The surface that this nanobody covers on its target, a YciI family protein from Silvimonas, takes in one face of a helix, the proline-rich loop leading into it, and parts of the neighbouring strands. Every structure here is computed, and every binding outcome is a judgement of a predicted interface rather than a measurement.

The target sequence, possibly one domain of the protein, is: MRYLSVYTPDQQPQAGDVPCDEDNVRMGALIDEMVKAGVMLATDGLLPNSAADAQMHYHDGKLSVVDGPFAETKELIAGFAIIQVATKDEALYWNRRFMELAGPGRCDIRLMYDTSPMENFAAAAEAHA

The starting nanobody is: QVQLQESGGGLVQSGGSLRLSCAASRNIDSIFTIGWYRQAPGNQRELVASIYSGGSTKYVDSVKGRFTISRDIAENTVYLQMNSLNPEDTAVYYCKGSEIAKYGFFSYWGKGTQVTVSS

Predicted complex (target, then binder):
Amino acid sequence: MRYLSVYTPDQQPQAGDVPCDEDNVRMGALIDEMVKAGVMLATDGLLPNSAADAQMHYHDGKLSVVDGPFAETKELIAGFAIIQVATKDEALYWNRRFMELAGPGRCDIRLMYDTSPMENFAAAAEAHA
Amino acid sequence: QVQLQESGGGLVQSGGSLRLSCAASRNIDSIFTIGWYRQAPGNQRELVASIYSGGSTKYVDSVKGRFTISRDIAENTVYLQMNSLNPEDTAVYYCKGSEIAKYGFFSYWGKGTQVTVSS
Repeated sequence: MRYLSVYTPDQQPQAGDVPCDEDNVRMGALIDEMVKAGVMLATDGLLPNSAADAQMHYHDGKLSVVDGPFAETKELIAGFAIIQVATKDEALYWNRRFMELAGPGRCDIRLMYDTSPMENFAAAAEAHA
Repeated sequence: QVQLQESGGGLVQSGGSLRLSCAASRNIDSIFTIGWYRQAPGNQRELVASIYSGGSTKYVDSVKGRFTISRDIAENTVYLQMNSLNPEDTAVYYCKGSEIAKYGFFSYWGKGTQVTVSS
């Protein structure tokens, strides 16, 4: 089973927030453990709210775009992972380990299709090479 | 303020090898990820390989078996050994560091180093 886990912190990064070396070491150790267990398929972080961001809305045949930074910033996604597990309880276990390091917020833990459309797209491109 | 400085780029013939270096201004075992990215003209910057503070690595499929990311913690340096180079590997190669801060990631880039592979 594959899960998409999306982390939304309670607050956005503030001026003066600094990285903690111990937290970076512990998070790296968690990632290493997950990779060695065959659990970690993909992970990345997202930048704080900025003018580079946008929202696109499509309703009643009308499309509109709202450029960032967004007025309400407390619920912006900061990171994600795609994990390979045998059960939902295993997904919850790994997400708990992550949140204990990442801090206060929410993880949305969503079940994915068995095969990613992006994997199929990449395979088709290589077939033409 | 972590600074990253890339070196080791240059001109090489197809089938040749290069080793890129990314020197960091502080302890790399405390930086959550250090990765190599590349950008060819007219393309977006893409991940090539990365190494986590715990030592785990990841590669894009196009470089697996040809490129190796490694590090020397004592020298605060991350390496990209590039073997069996082909013209499609021609790009500016960037080093990127990412650190966990409260409520998000803190990221920074090097200035890049040019790699040119002649046919």

Residues are numbered sequentially along each chain, without an antibody numbering scheme. At the start, the binder's CDR1 and CDR2 lie along the target helix from D21 to V35, while CDR3 reaches across the target loop from P9 to P19. Each variant is made from, and compared with, the best design so far, called the template.

The first variant carries G104->L in CDR3, and the modelled interaction gets weaker. The binder's glycine only grazes target P13 and A78, and with leucine there is no reliable prediction of how the chains meet. Glycine takes little room and allows unusual backbone angles, so the loop may need either property here. The starting design remains the template.

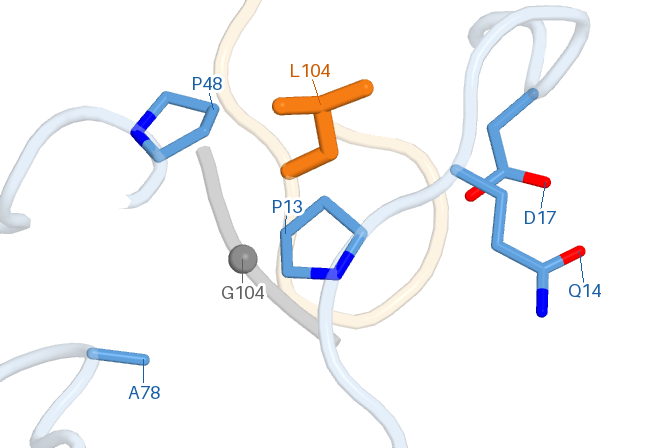
The G104->L edit near target P13, Q14, D17, P48 and A78, with the old side chain in gray, the new one in orange and target residues in blue. Dashes in these pictures mark polar contacts in a single prediction; the text follows the consensus of the predictions, so the two can differ.

E99->H, also in CDR3, gives a predicted loss. The binder's glutamate rests against target P19 but brings its negative charge close to target D21. Histidine removes that charge, yet the variant has no dependable docked position. Relieving the repulsion is apparently not enough, perhaps because a ring fits this spot poorly. The template keeps its glutamate.

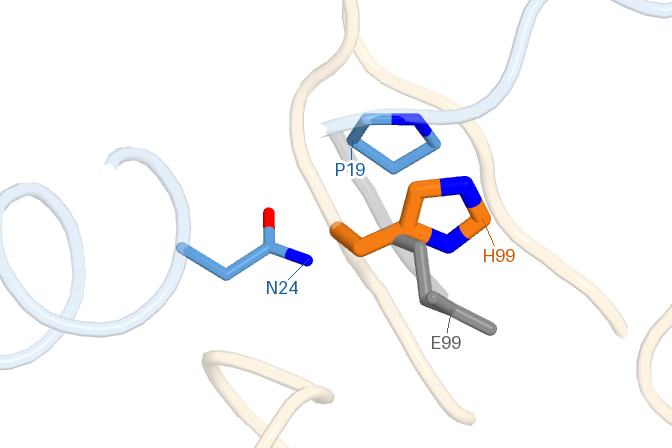
The E99->H edit with target P19 and N24.

With A101->Y and Y103->W together in CDR3, predicted affinity falls. In the template, binder A101 just brushes target V18 and P19, while binder Y103 lies against target P9, Q11, Q12 and P13 and hydrogen-bonds to Q11. The variant's placement is uncertain. Both edits add bulk and could crowd the target loop, but this comparison cannot separate them, and neither is kept.

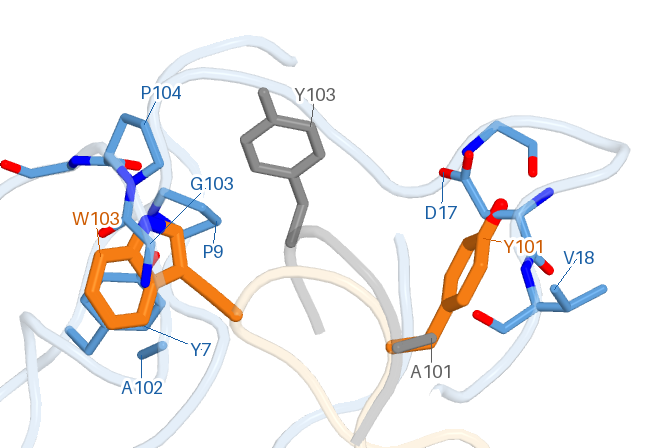
The A101->Y and Y103->W edits, laid onto the template's pose, with target residues including Y7, P9, D17, V18 and A102.

F106->Y leaves predicted binding about where it was. This CDR3 phenylalanine sits against target P19, and tyrosine offers the same ring with an added hydroxyl. The variant's pose is too uncertain to say what the hydroxyl does, and the template is unchanged.

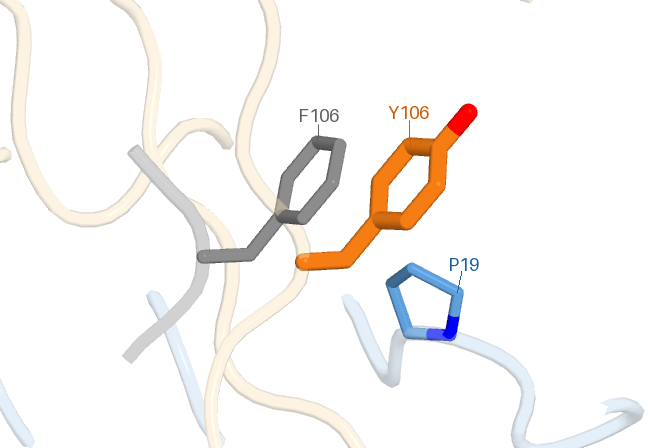
The F106->Y edit beside target P19.

In CDR1, S30->T is predicted to stabilize the complex. Serine and threonine both lie against target D21, near the start of the helix, so the contacts alone do not explain the gain. Threonine keeps the hydroxyl and adds a methyl group, which might fill a little space or steady the binder loop. This variant becomes the template.

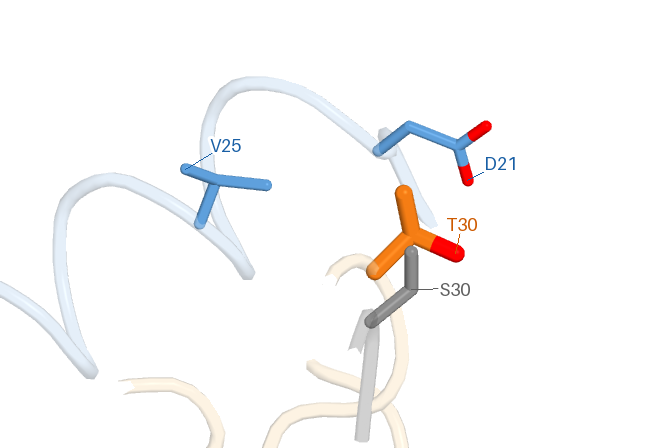
The S30->T edit with target D21 and V25.

The variant with I100->Y in CDR3 is predicted to bind far more weakly. The isoleucine holds a central position, with its backbone hydrogen-bonded to target N24 and its side chain against target N24 and M27. With tyrosine, the complex can no longer be modelled with confidence. A long, rigid aromatic side chain probably fits badly against the helix where a compact aliphatic one sits well. Isoleucine stays.

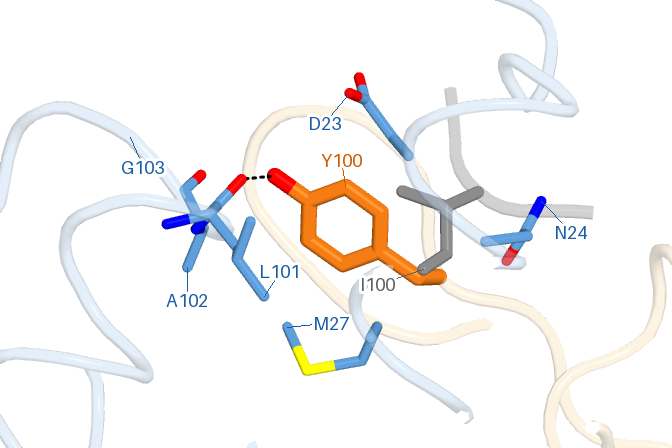
The I100->Y edit among target D23, N24, M27, L101, A102 and G103.

Y103->W, now on its own, brings a predicted loss. The binder's tyrosine nestles against target P9, Q11, Q12 and P13, whereas the tryptophan variant finds no convincing arrangement. Aromatic rings pack well on prolines, but the broader indole may be too large for this stretch of loop. This edit could therefore account for the earlier paired loss, leaving the effect of A101->Y unknown. The template retains tyrosine.

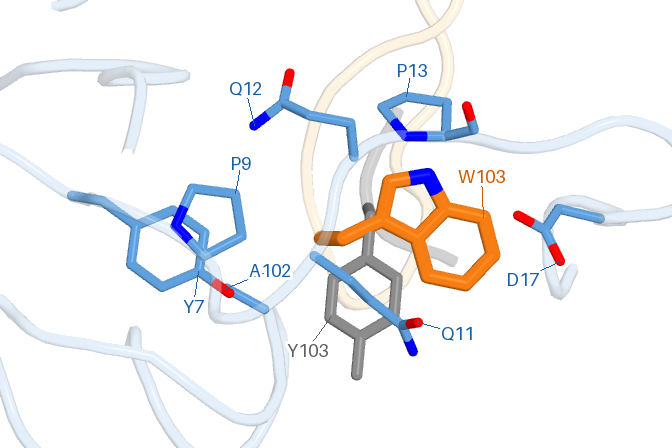
The Y103->W edit with target residues including P9, Q11, Q12 and P13.

When CDR3 receives E99->D, the modelled interaction gets stronger. Aspartate keeps the contact with target P19, no longer sits close to the like charge of target D21, and now touches and hydrogen-bonds to target N24. The neighbours adjust as well. A backbone hydrogen bond to N24 appears at binder T30 and disappears at binder F32. Binder I100 trades its packing on N24 for target D23, and binder Y103 trades target P9 for D10.

Since histidine removes the charge and loses, while aspartate keeps it and gains, length and hydrogen-bond geometry seem to matter more here than charge alone. The aspartate variant is the new template.

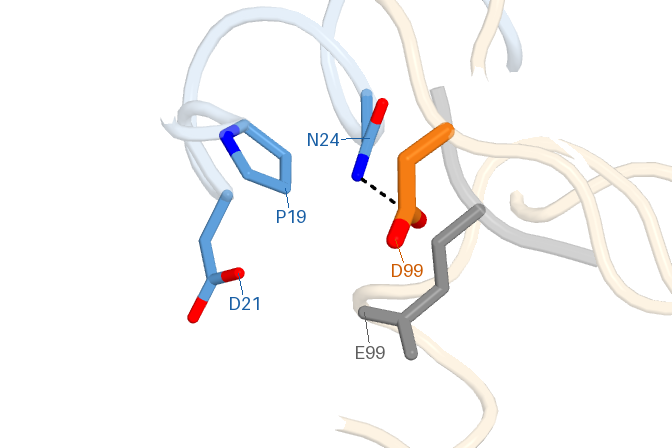
The E99->D edit with target P19, D21 and N24.

The next variant combines S56->G and K58->L in CDR2 with I100->L and A101->I in CDR3, and predicted affinity rises. Binder S56 hydrogen-bonds to target D32 in the template, and glycine keeps such a link through its backbone. Binder K58 has a hydrogen bond to the backbone of target T43 and a salt bridge with target D44. Leucine gives up both and settles against the nonpolar target residues V35 and M40.

In CDR3, L100 preserves the backbone bond to target N24 and the packing on M27, though not the contact with D23. Binder A101 scarcely reaches the target, whereas I101 lies along target D17, V18 and P19. The whole pose also shifts: binder Y103 leaves target D10 for P9 and Q12, binder F105 moves from target A78 to G45, and binder D99 packs less against N24. The added hydrophobic contact is a plausible source of the gain, but no single edit can take the credit. All four enter the template.

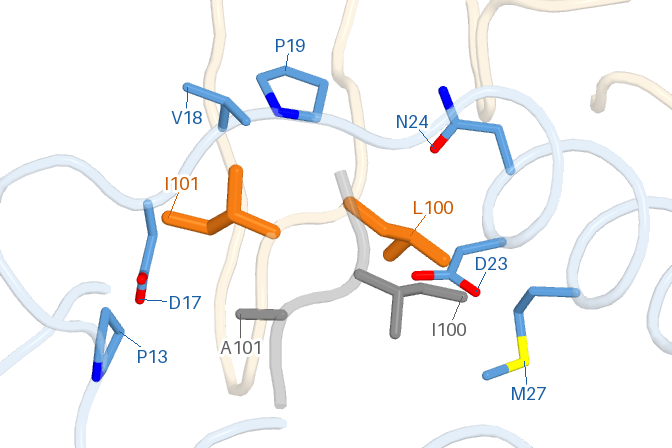
The I100->L and A101->I edits with target residues including D17, V18, P19, N24 and M27.

G55->R in CDR2 produces a large predicted loss. Both glycine and arginine make only marginal contact with target D32, so the nearby opposite charges yield no salt bridge. The contacts do not account for a drop this large. One possibility is that the CDR2 turn needs a backbone shape that glycine adopts easily and arginine does not. Glycine is retained.

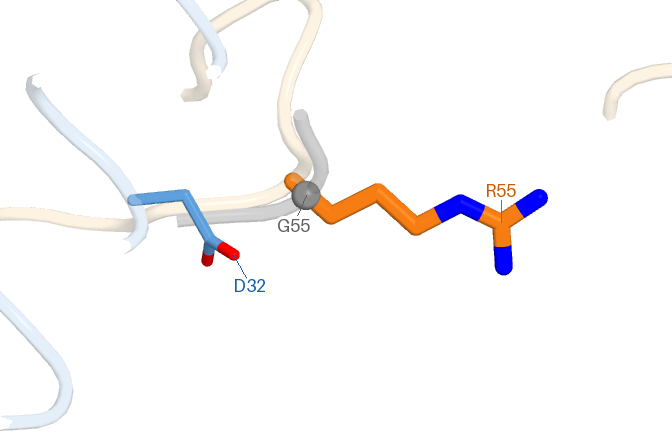
The G55->R edit near target D32.

With K102->R in CDR3, predicted affinity is essentially unchanged. Either side chain only skims target P13 and D17. Exchanging one long, positive residue for another at a loosely engaged position seems to matter little, and the template keeps lysine.

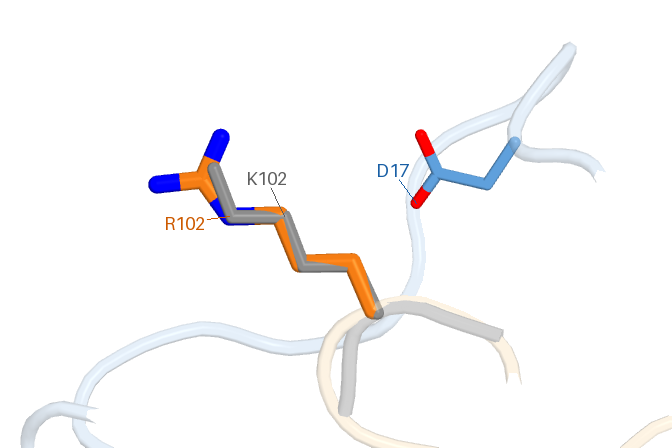
The K102->R edit near target D17.

Together, I31->L in CDR1 and L100->F in CDR3 are predicted to destabilize the complex greatly. Binder position 31 hardly meets target N24 before or after. Binder F100 keeps the backbone bond to N24 and the packing on M27, and also reaches target D23, L101 and A102. Elsewhere, binder Y37 gains a hydrogen bond to target D44, binder Y103 a backbone bond to target A102, and binder F106 a contact with target P19. Meanwhile, binder I101 lifts away from target D17 and V18.

New contacts, then, do not guarantee a better prediction. The ring may push CDR3 out of its favoured position, which would fit the loss with tyrosine at 100, although I31->L could also contribute. Both edits are dropped.

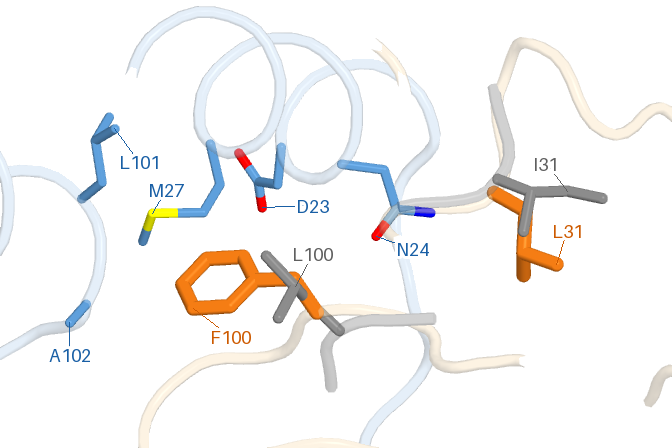
The I31->L and L100->F edits with target D23, N24, M27, L101 and A102.

D29->S in CDR1, paired with F106->V in CDR3, gives a predicted gain. Both positions are peripheral in this template: before and after, binder residue 29 only grazes target V25, and residue 106 only grazes target P19. The contacts offer no explanation. Removing a negative charge near an acidic helix could help, as could a change in how CDR3 is supported, but the two edits are not separated. Both are carried forward.

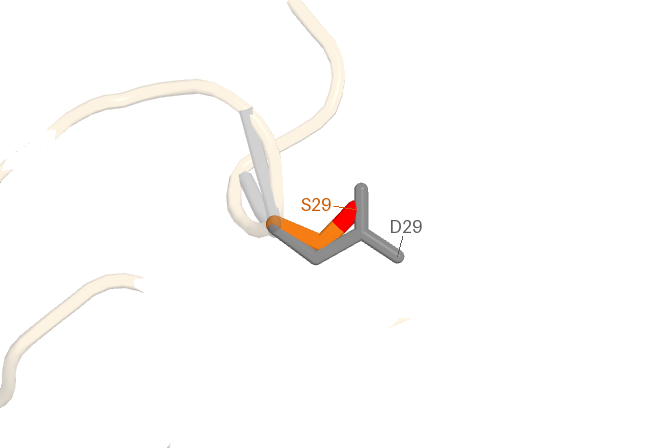
The D29->S edit, with no target residue close enough to be drawn.

For T57->F in CDR2, the modelled interaction gets weaker. Threonine has little contact with target V35, and the larger phenylalanine gains no more. The cause is not evident at the interface, though the ring may add exposed hydrophobic surface or disturb the local backbone. The template keeps threonine.

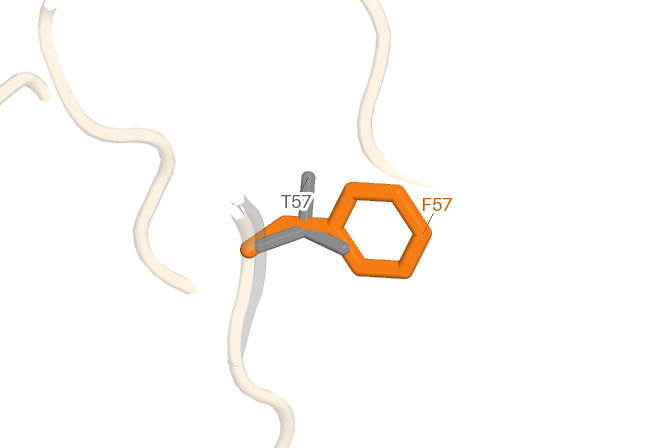
The T57->F edit, with no target residue near enough to be shown.

Restoring two starting residues with T30->S and D99->E makes predicted affinity fall sharply. Binder S30 still touches target D21, but the backbone bond from this position to target N24 is gone. Binder E99 still touches target P19, but it too loses its bond to N24 and again puts its charge near D21. Binder R26 regains a salt bridge with D21, F32 its backbone bond to N24, and Y52 its contact with target T43, evidently without making up the difference. This agrees with the separate predicted gains from T30 and D99, and both stay.

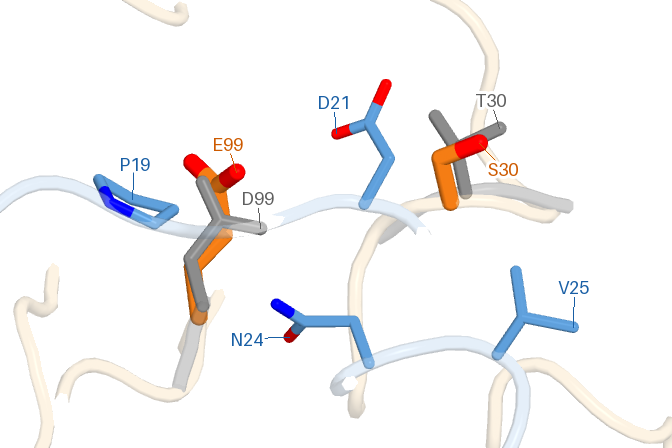
The T30->S and D99->E edits with target P19, D21, N24 and V25.

The best design overall carries D29->S, S30->T, S56->G, K58->L, E99->D, I100->L, A101->I and F106->V. It is predicted to bind far more tightly than the starting nanobody, and its interface is modelled with confidence.

Its sequence is: QVQLQESGGGLVQSGGSLRLSCAASRNISTIFTIGWYRQAPGNQRELVASIYSGGGTLYVDSVKGRFTISRDIAENTVYLQMNSLNPEDTAVYYCKGSDLIKYGFVSYWGKGTQVTVSS

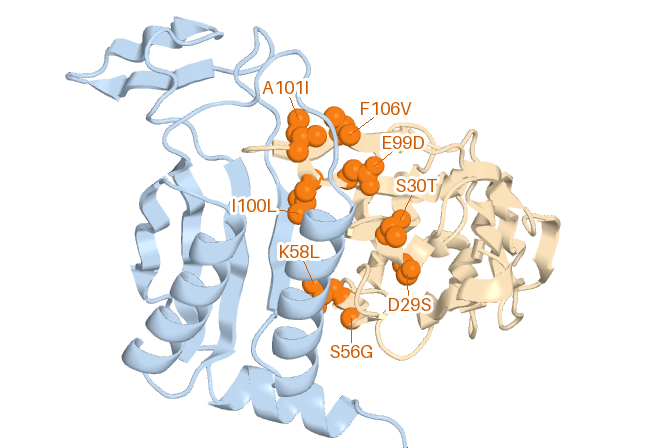
The whole final complex, with the target in pale blue, the binder in pale orange and the side chains that differ from the start as orange spheres.

The predictions favour a binder organized around target N24, which makes hydrogen bonds with binder T30, S53, D99 and L100. Threonine is preferred to serine at 30, and the short aspartate to glutamate or histidine at 99. Nonpolar packing surrounds this polar centre. Binder F32 and Y52 cover the helix around target I31, and an aliphatic residue at 100 meets target M27. Binder I101 lies along target D17 to P19, and binder L58 against target V35 and M40, beside the backbone bond from binder G56 to target D32, though these three are supported only as part of a group of edits. Binder Y103 suits the target loop from P9 to P13, and binder F105 rests on target G45 and L46.

The same predictions argue for keeping the binder's glycines at 55 and 104, and against aromatic rings at 57 and 100, tryptophan at 103, and a long acidic side chain reaching toward target D21. In these models, the target prefers side chains sized to fit its helix and loop over ones that simply add bulk.